# Substitutions in a minibinder against a DUF2383 domain-containing protein

The target was the DUF2383 domain-containing protein from Planctobacterium marinum.

Target sequence (possibly a single domain): MNESISNKAEYIFVQRLQEVCKHLSSFYSNAAAHASTYMLRTHMQAFNSVMREAVESLLPFQSNRLKLSEQNNDALCKVESAYKEQQSQLSQLPTTAWVMDSNKRLREFLALLRKLTQAQEDKLLRYVLSDITAQLQLKHDQLLEKLNRQQDRFPASVN

Starting binder sequence: RRRRESEEEKRKRRRENNFLEDLVKERFFDEKKRTNKDRLFRYFKYALKLHNDKEETREAIELWKEIFKKNGQYDVFKKLKKELK

Modelled complex:
């Protein structure tokens, strides 16, 4: 048996999710430092706080042996890779560009989190995941509302 | 007829309730994080929508109700639940 060759990435769900949250925390910490306005800095710091709290709230579940499906791991990897790539570009892109891209990445992560939360049979883990997802969704919607207010100062000619 | 709940089941339920109580305290009762009513209502609504079905949602609502009552915050819970309509 060739364990090293045939060893598919069997990811422990909780540990893998914590790793992803740590990378997003790193991104949002750096994004806050590059934010051009107080409003954006405050929101990036809020996203960072949610990600750091997510890692901590999952600590009681680190010994949980629940495995992450290959499909769901691939989805997490895509989100993680996109955030890592975007982090390297923060100093090179205008603020509007990286904010819009990070909003897209966050929507993708939230969609994945909702799916993962709804799939949980462990009641405590489902409650923790729902809390993480709800906090993150709240902060995301608050940012979008503020960005839309700026857009609404110049309303579209159509009605 | 109702089945007698084992001591292990009682212990598990108690641990689950204590864990959830700590989480709710962190989100709703922390003085530094207490925010306007709209933020609390949105969080409450979003968290409840993530359960699989109406029975799980109803169970979560009842657990949250008891936690709010235990912490002298039942009036806050009633306002939050009223806004779900």
């Amino acid at each position: 048996m060739n364990e090293s060759i045939s060893n598919k990435a069997e990811y422990i769900f909780v540990q893998r999710l914590q790793e992803v949250c740590k990378h997003l925390s790193s991104f949002y910490s750096n994004a806050a430092a590059h934010a051009s306005t107080y409003m954006l800095r405050t929101h990036m710091q809020a996203f960072n706080s949610v990600m750091r709290e997510a890692v901590e709230s999952l600590l009681p579940f680190q010994s949980n042996r629940l495995k992450l499906s290959e499909q769901n791991n691939d989805a997490l990897c895509k989100v993680e890779s996109a955030y890592k790539e975007q982090q390297s570009q923060l100093s090179q892109l205008p603020t509007t560009a990286w904010v819009m891209d990070s909003n897209k990445r966050l929507r993708e992560f939230l969609a994945l989190l909702r799916k993962l939360t709804q799939a949980q049979e462990d009641k405590l883990l489902r409650y923790v995941l729902s809390d993480i997802t709800a906090q993150l969704q709240l902060k995301h919607d608050q940012l979008l509302e503020k960005l839309n207010r700026q857009q609404d100062r110049f309303p579209a000619s159509v009605n | 007829r109702r089945r007698r709940e084992s001591e292990e089941e009682k212990r598990k339920r108690r641990r689950e309730n204590n864990f959830l109580e700590d989480l709710v305290k962190e989100r709703f009762f922390d003085e530094k994080k207490r925010t306007n009513k709209d933020r609390l209502f949105r969080y409450f609504k979003y968290a409840l929508k993530l359960h699989n079905d109406k029975e799980e949602t109803r169970e979560a609502i009842e657990l949250w109700k008891e936690i709010f009552k235990k912490n002298g915050q039942y009036d806050v819970f009633k306002k939050l639940k009223k806004e779900l309509k």

Nothing was measured in a laboratory: the structures were predicted, and each effect was judged from the model's assessment of the interface.

## 1. E16L

The substitution E16L, in helix 1 of the binder, was predicted to be neutral. E16 had rested against target L124, whereas the leucine also reached target K123 and Y127. Elsewhere, the backbone of binder A47 gained a hydrogen bond to target S130. These added contacts brought no evident benefit, and the starting design remained the template for the next step.

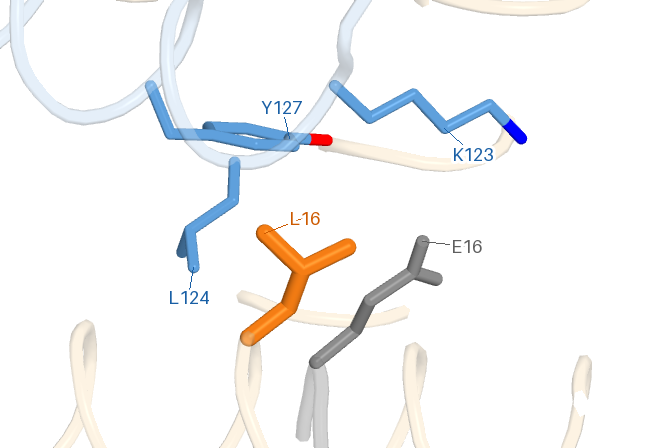
E16L, with the old side chain in gray, the new one in orange and target K123, L124 and Y127 in blue. In every panel, a dashed line is a polar contact in that particular model; the text counts only contacts that most of the models share.

## 2. E56Y

With E56Y in helix 4, the modelled interface improved. The glutamate's salt bridge with target R126 gave way to tyrosine packing against the same arginine. Binder H51 gained packing and a backbone hydrogen bond with R126, and binder L50 reached target A134, although binder N52 lost its hydrogen bond to the backbone of target Q118. An aromatic ring offers arginine a broad surface, which may have helped settle R126 against the neighbouring binder loop. This design became the template.

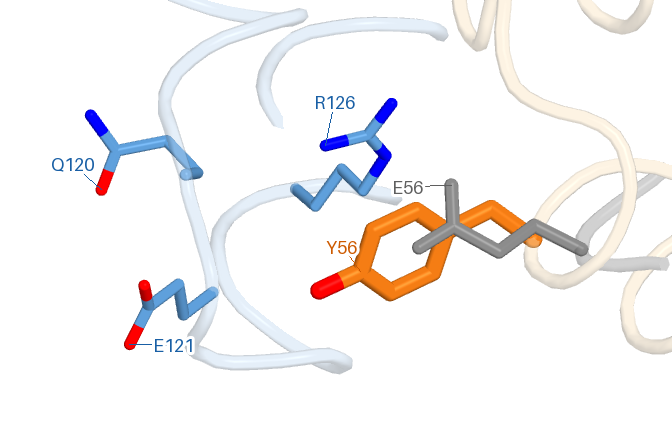
E56Y beside target Q120, E121 and R126.

## 3. L20D and A47D

Combining L20D in helix 1 with A47D in helix 3 was predicted to be strongly deleterious. Binder L20 had lain against target L124 and Y127, while A47 had only grazed target S130 and A134. The variant could not be placed reliably on the target. Burying carboxylates against these largely nonpolar surfaces was probably costly, though neither substitution was tested alone. The template was kept.

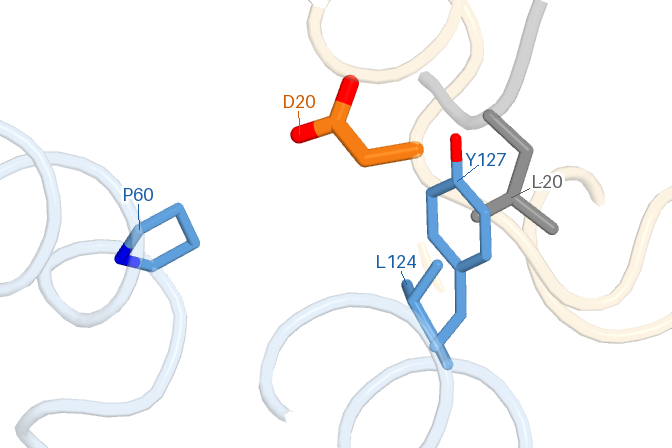
L20D with target P60, L124 and Y127.

## 4. R27N and H51S

The modelled interaction became much weaker with R27N in helix 1 and H51S in the loop after helix 3. Binder R27 had formed salt bridges with target E53 and D131 and a hydrogen bond with Q135. Binder H51 had hydrogen-bonded to target R126 and packed against both R126 and Y127. No dependable binding arrangement emerged for the variant, plausibly because the shorter, uncharged side chains could not sustain these interactions. Both substitutions were discarded.

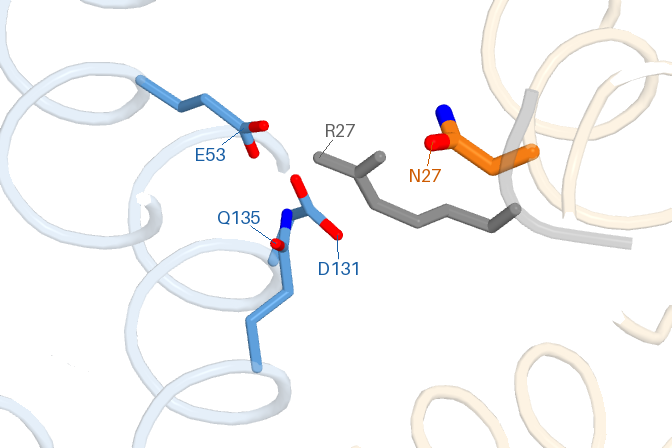
R27N near target E53, D131 and Q135.

## 5. Y43H and L50W

This step paired Y43H with L50W, both in helix 3, and the modelled interface deteriorated sharply. Binder Y43 had hydrogen-bonded to target D131 while lying against D131, A134 and Q135. Binder L50 had sat among target R114, S130, T133 and A134. The variant's position was too uncertain to assign contacts. Histidine may have been too short to replace the tyrosine, or tryptophan too bulky for the leucine's site. The template was unchanged.

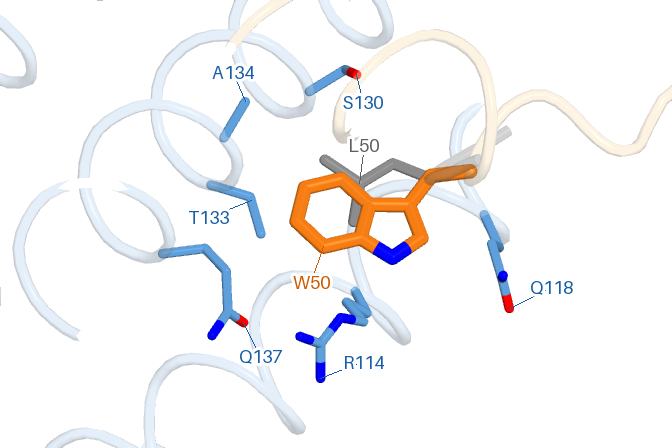
L50W among target R114, Q118, S130, T133, A134 and Q137.

## 6. F19Y

F19Y, in helix 1, was predicted to be deleterious. The ring stayed against target L124 and V128, and the tyrosine added a hydrogen bond to the backbone of target S57. However, binder L50 lost contact with target A134, and binder H51 lost its backbone hydrogen bond with target R126. The new bond may not have repaid these losses or the cost of bringing a hydroxyl next to a hydrophobic patch. The template retained F19.

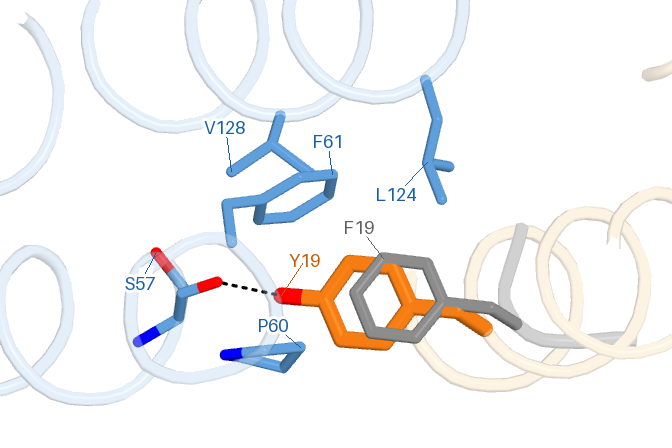
F19Y with target S57, P60, F61, L124 and V128.

## 7. H51Y and N52S

Two adjacent loop substitutions, H51Y and N52S, made the modelled interaction much weaker. Binder Y51 still lay against target R126 and Y127 but lacked the histidine's hydrogen bonds with R126. Binder S52 did not maintain the contact that N52 had made with target Q118. The loop may have fitted less well with a larger ring at one position and a shorter side chain at the next, but their contributions could not be separated. Neither was carried forward.

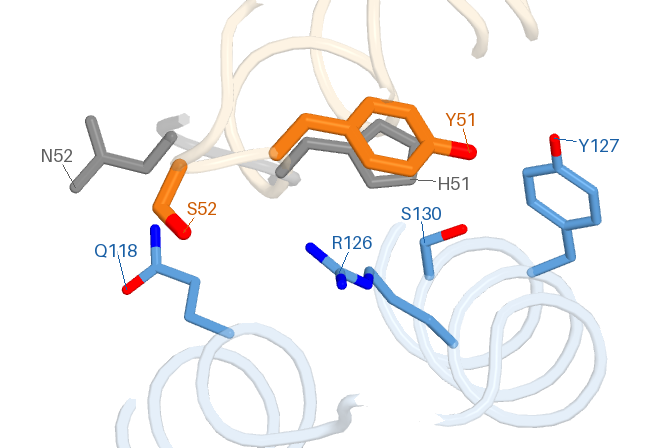
H51Y and N52S beside target Q118, R126, Y127 and S130.

## 8. L23Y and Y46K

When L23Y in helix 1 was combined with Y46K in helix 3, the modelled interface deteriorated greatly. Binder L23 had touched only target D131, whereas Y23 also hydrogen-bonded to it and reached Y127 and V128. Binder Y46 had covered target A134, Q137 and L138 and hydrogen-bonded to D141. The lysine formed a salt bridge with D141 but kept only the L138 packing, and binder R42 lost its salt bridge with target E145. Lost aromatic packing at position 46 or added bulk at position 23 could have outweighed the new contacts. The template stayed as it was.

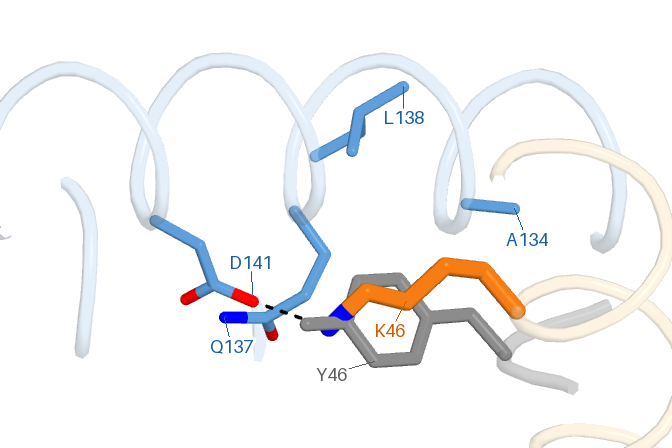
Y46K with target A134, Q137, L138 and D141.

## 9. R27P and A60L

R27P in helix 1, together with A60L in helix 4, was predicted to be highly deleterious. The binder adopted a different placement, in which P27 kept none of the arginine's contacts with target E53, D131 and Q135. Binder A60 had sat against target Y127, but L60 met target Q137 instead. Proline could have distorted its helix as well as removing the charge, and leucine may not have fitted beside Y127. The pair was dropped.

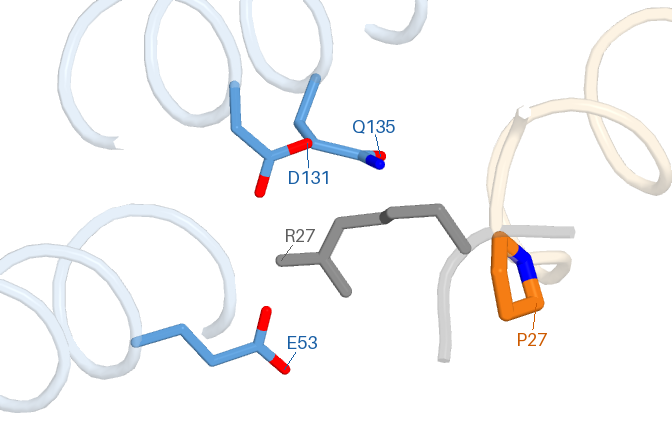
R27P near target E53, D131 and Q135.

## 10. L63F

The single substitution L63F, in helix 4, left the modelled interaction much weaker. The leucine had packed against target Y127, whereas phenylalanine made no persistent contact with the target. The contact between binder L50 and target A134 also disappeared, as did the backbone hydrogen bond between binder H51 and target R126. Since both side chains are hydrophobic, the site appeared sensitive to size and shape. L63 remained in the template.

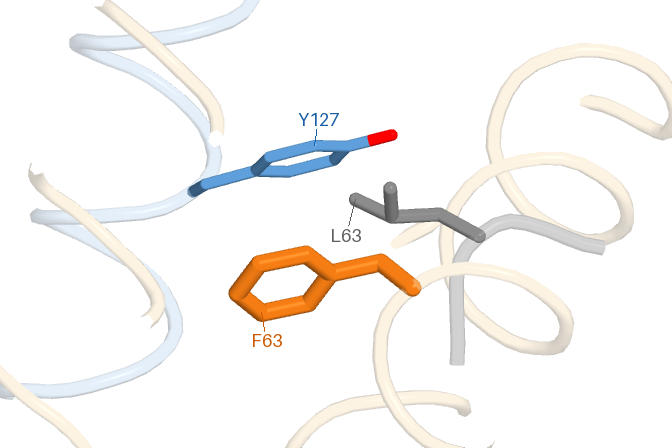
L63F beside target Y127.

## 11. Y46Q

Y46Q, in helix 3, was predicted to be strongly deleterious, and no reliable complex was obtained. Glutamine can form hydrogen bonds, but it lacks the ring that had spread across target A134, Q137 and L138. This suggested that the tyrosine's packing surface mattered, a reading also consistent with step 8. The substitution was not adopted.

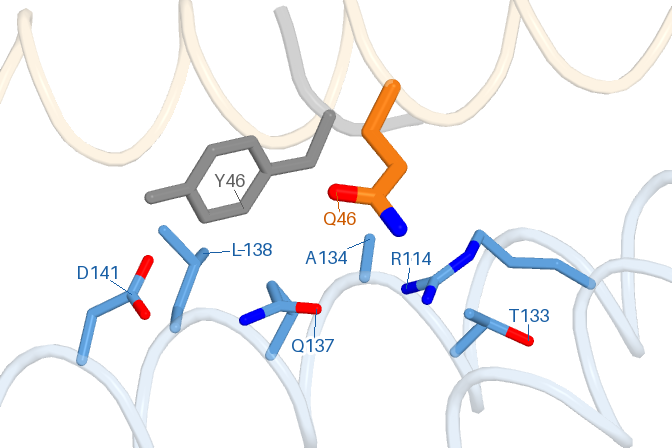
Y46Q among target R114, T133, A134, Q137, L138 and D141.

## 12. Y43L

The modelled interface deteriorated severely with Y43L in helix 3. The binder no longer had a well-defined position on the target. Leucine is hydrophobic, but it can neither supply the tyrosine's hydrogen bond to target D131 nor present a flat ring to A134 and Q135. The site probably depended on the ring and a far-reaching hydroxyl together, which would also fit step 5. The template kept Y43.

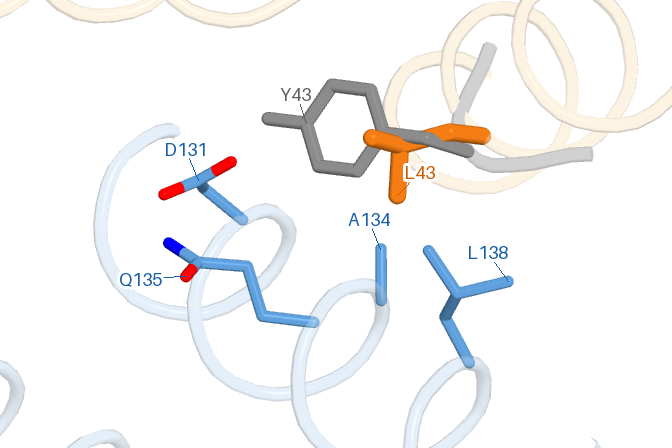
Y43L with target D131, A134, Q135 and L138.

## 13. K49E

The charge reversal K49E, in helix 3, was predicted to be beneficial. The lysine had only brushed target Q118, and the glutamate had no lasting contact with the target, so the contacts did not explain the gain. A longer-range electrostatic effect was one possibility. K49E joined E56Y in the template.

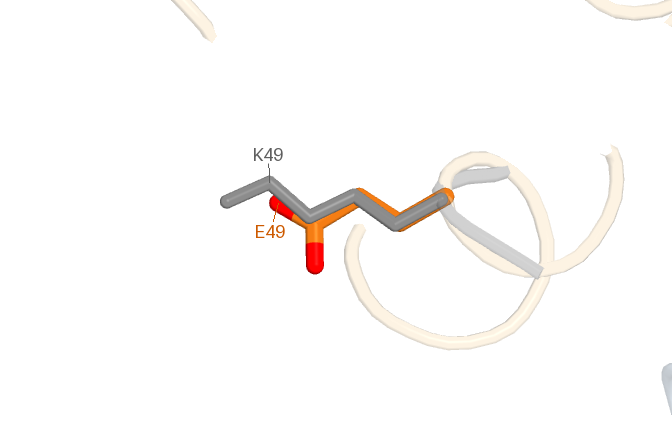
K49E, with no target residue close enough to be drawn.

## 14. R27N and R42E

With R27N in helix 1 and R42E in helix 3, the modelled interaction became far weaker. Binder N27 hydrogen-bonded to target D131 and Q135, but the salt bridges with E53 and D131 were gone. Binder R42 had packed against target L138 and paired with E145, whereas E42 placed a negative charge near that glutamate. Binder R39 took over both contacts without rescuing the design. Removing positive charge opposite this acidic surface was the likely cause, though the share of each substitution was unknown. Neither entered the template.

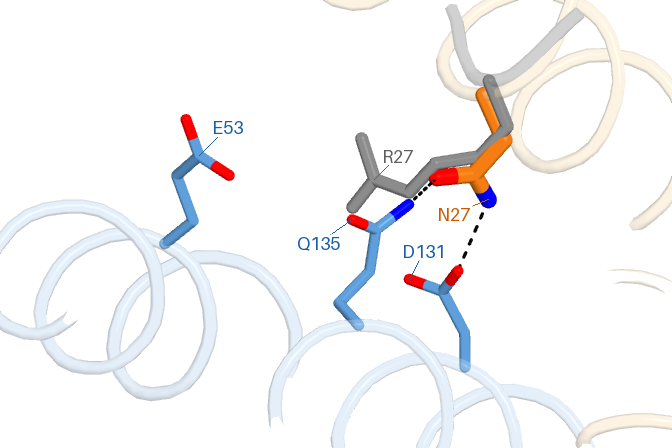
R27N alongside target E53, D131 and Q135.

## 15. E26K and N52R

E26K in helix 1 and N52R in the loop together made the modelled interaction stronger. Binder E26 had sat close to the like-charged target E53, and the lysine formed a salt bridge there instead. Binder R52 packed against target Q118, as the asparagine had. Binder R42 gained a salt bridge with target D141, and binder E59 gained one with target R126 plus a hydrogen bond to Y127, while binder L50 and H51 lost their hydrogen bonds to the target. Relief of the repulsion at E53 was a plausible contributor, but it was not isolated. Both substitutions were carried forward.

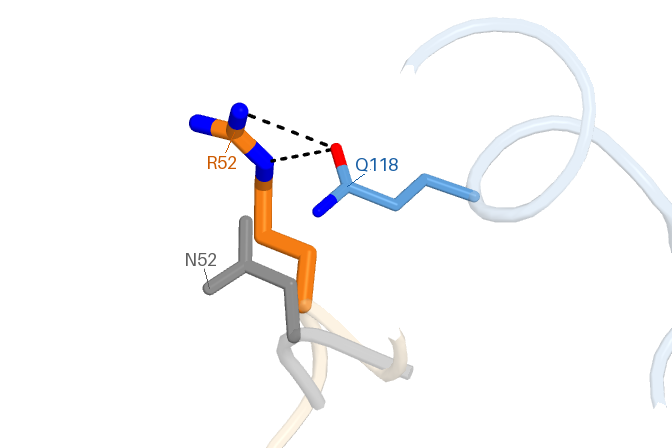
N52R beside target Q118.

## 16. K12E

K12E, in helix 1, left the modelled interaction essentially unchanged. Neither side chain engaged the target consistently, which probably explained the tolerance of a charge reversal. Binder R42 lost its salt bridge with target D141 at no apparent cost. The template retained K12.

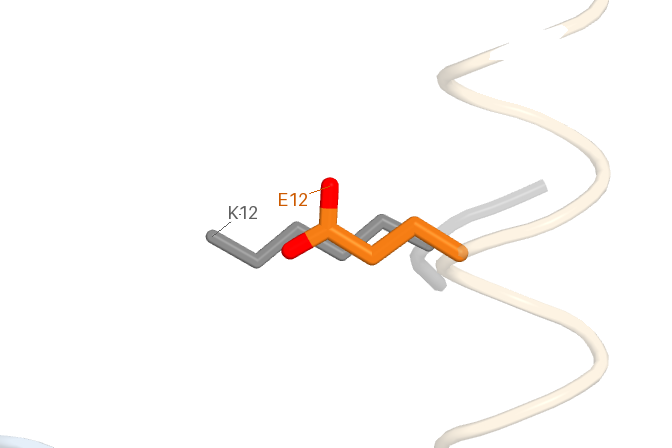
K12E, with no target residue near enough to be shown.

## The final design and what the predictions favored

The best design was that of step 15, carrying E26K, K49E, N52R and E56Y. Its interface was predicted with confidence, and the modelled interaction was far stronger than at the start.

Final binder sequence: RRRRESEEEKRKRRRENNFLEDLVKKRFFDEKKRTNKDRLFRYFKYALELHRDKEYTREAIELWKEIFKKNGQYDVFKKLKKELK

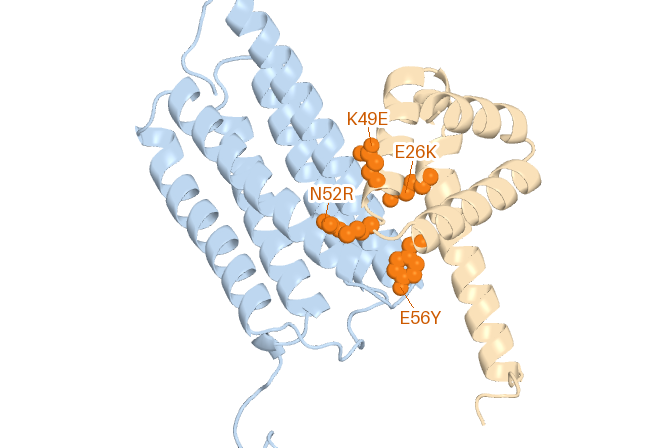
The final complex, with the target in pale blue, the binder in pale orange and the side chains that differ from the start as orange spheres.

The predictions favored tyrosines at binder positions 43 and 46, where the rings covered the surface around target A134 and the hydroxyls could reach D131 and D141. Around target L124, Y127 and V128, they favored the nonpolar binder residues F19, L20, A60 and L63, with L23 and L50 packing nearby. Target R126 was better matched by tyrosine than by glutamate at binder position 56, with H51 alongside and R52 against target Q118. Positive side chains at binder positions 26, 27 and 42 complemented target E53, D131, D141 and E145, while glutamate was preferred to lysine at position 49 for unclear reasons. Of these preferences, only those at positions 19, 43, 46, 49, 56 and 63 rested on single substitutions.

The predictions disfavored replacing either helix 3 tyrosine, adding a hydroxyl to F19 or enlarging L63 to phenylalanine. Paired substitutions further argued against acidic residues facing nonpolar or acidic patches, proline in helix 1, loss of R27 or H51, and extra bulk at positions 23, 50 and 60.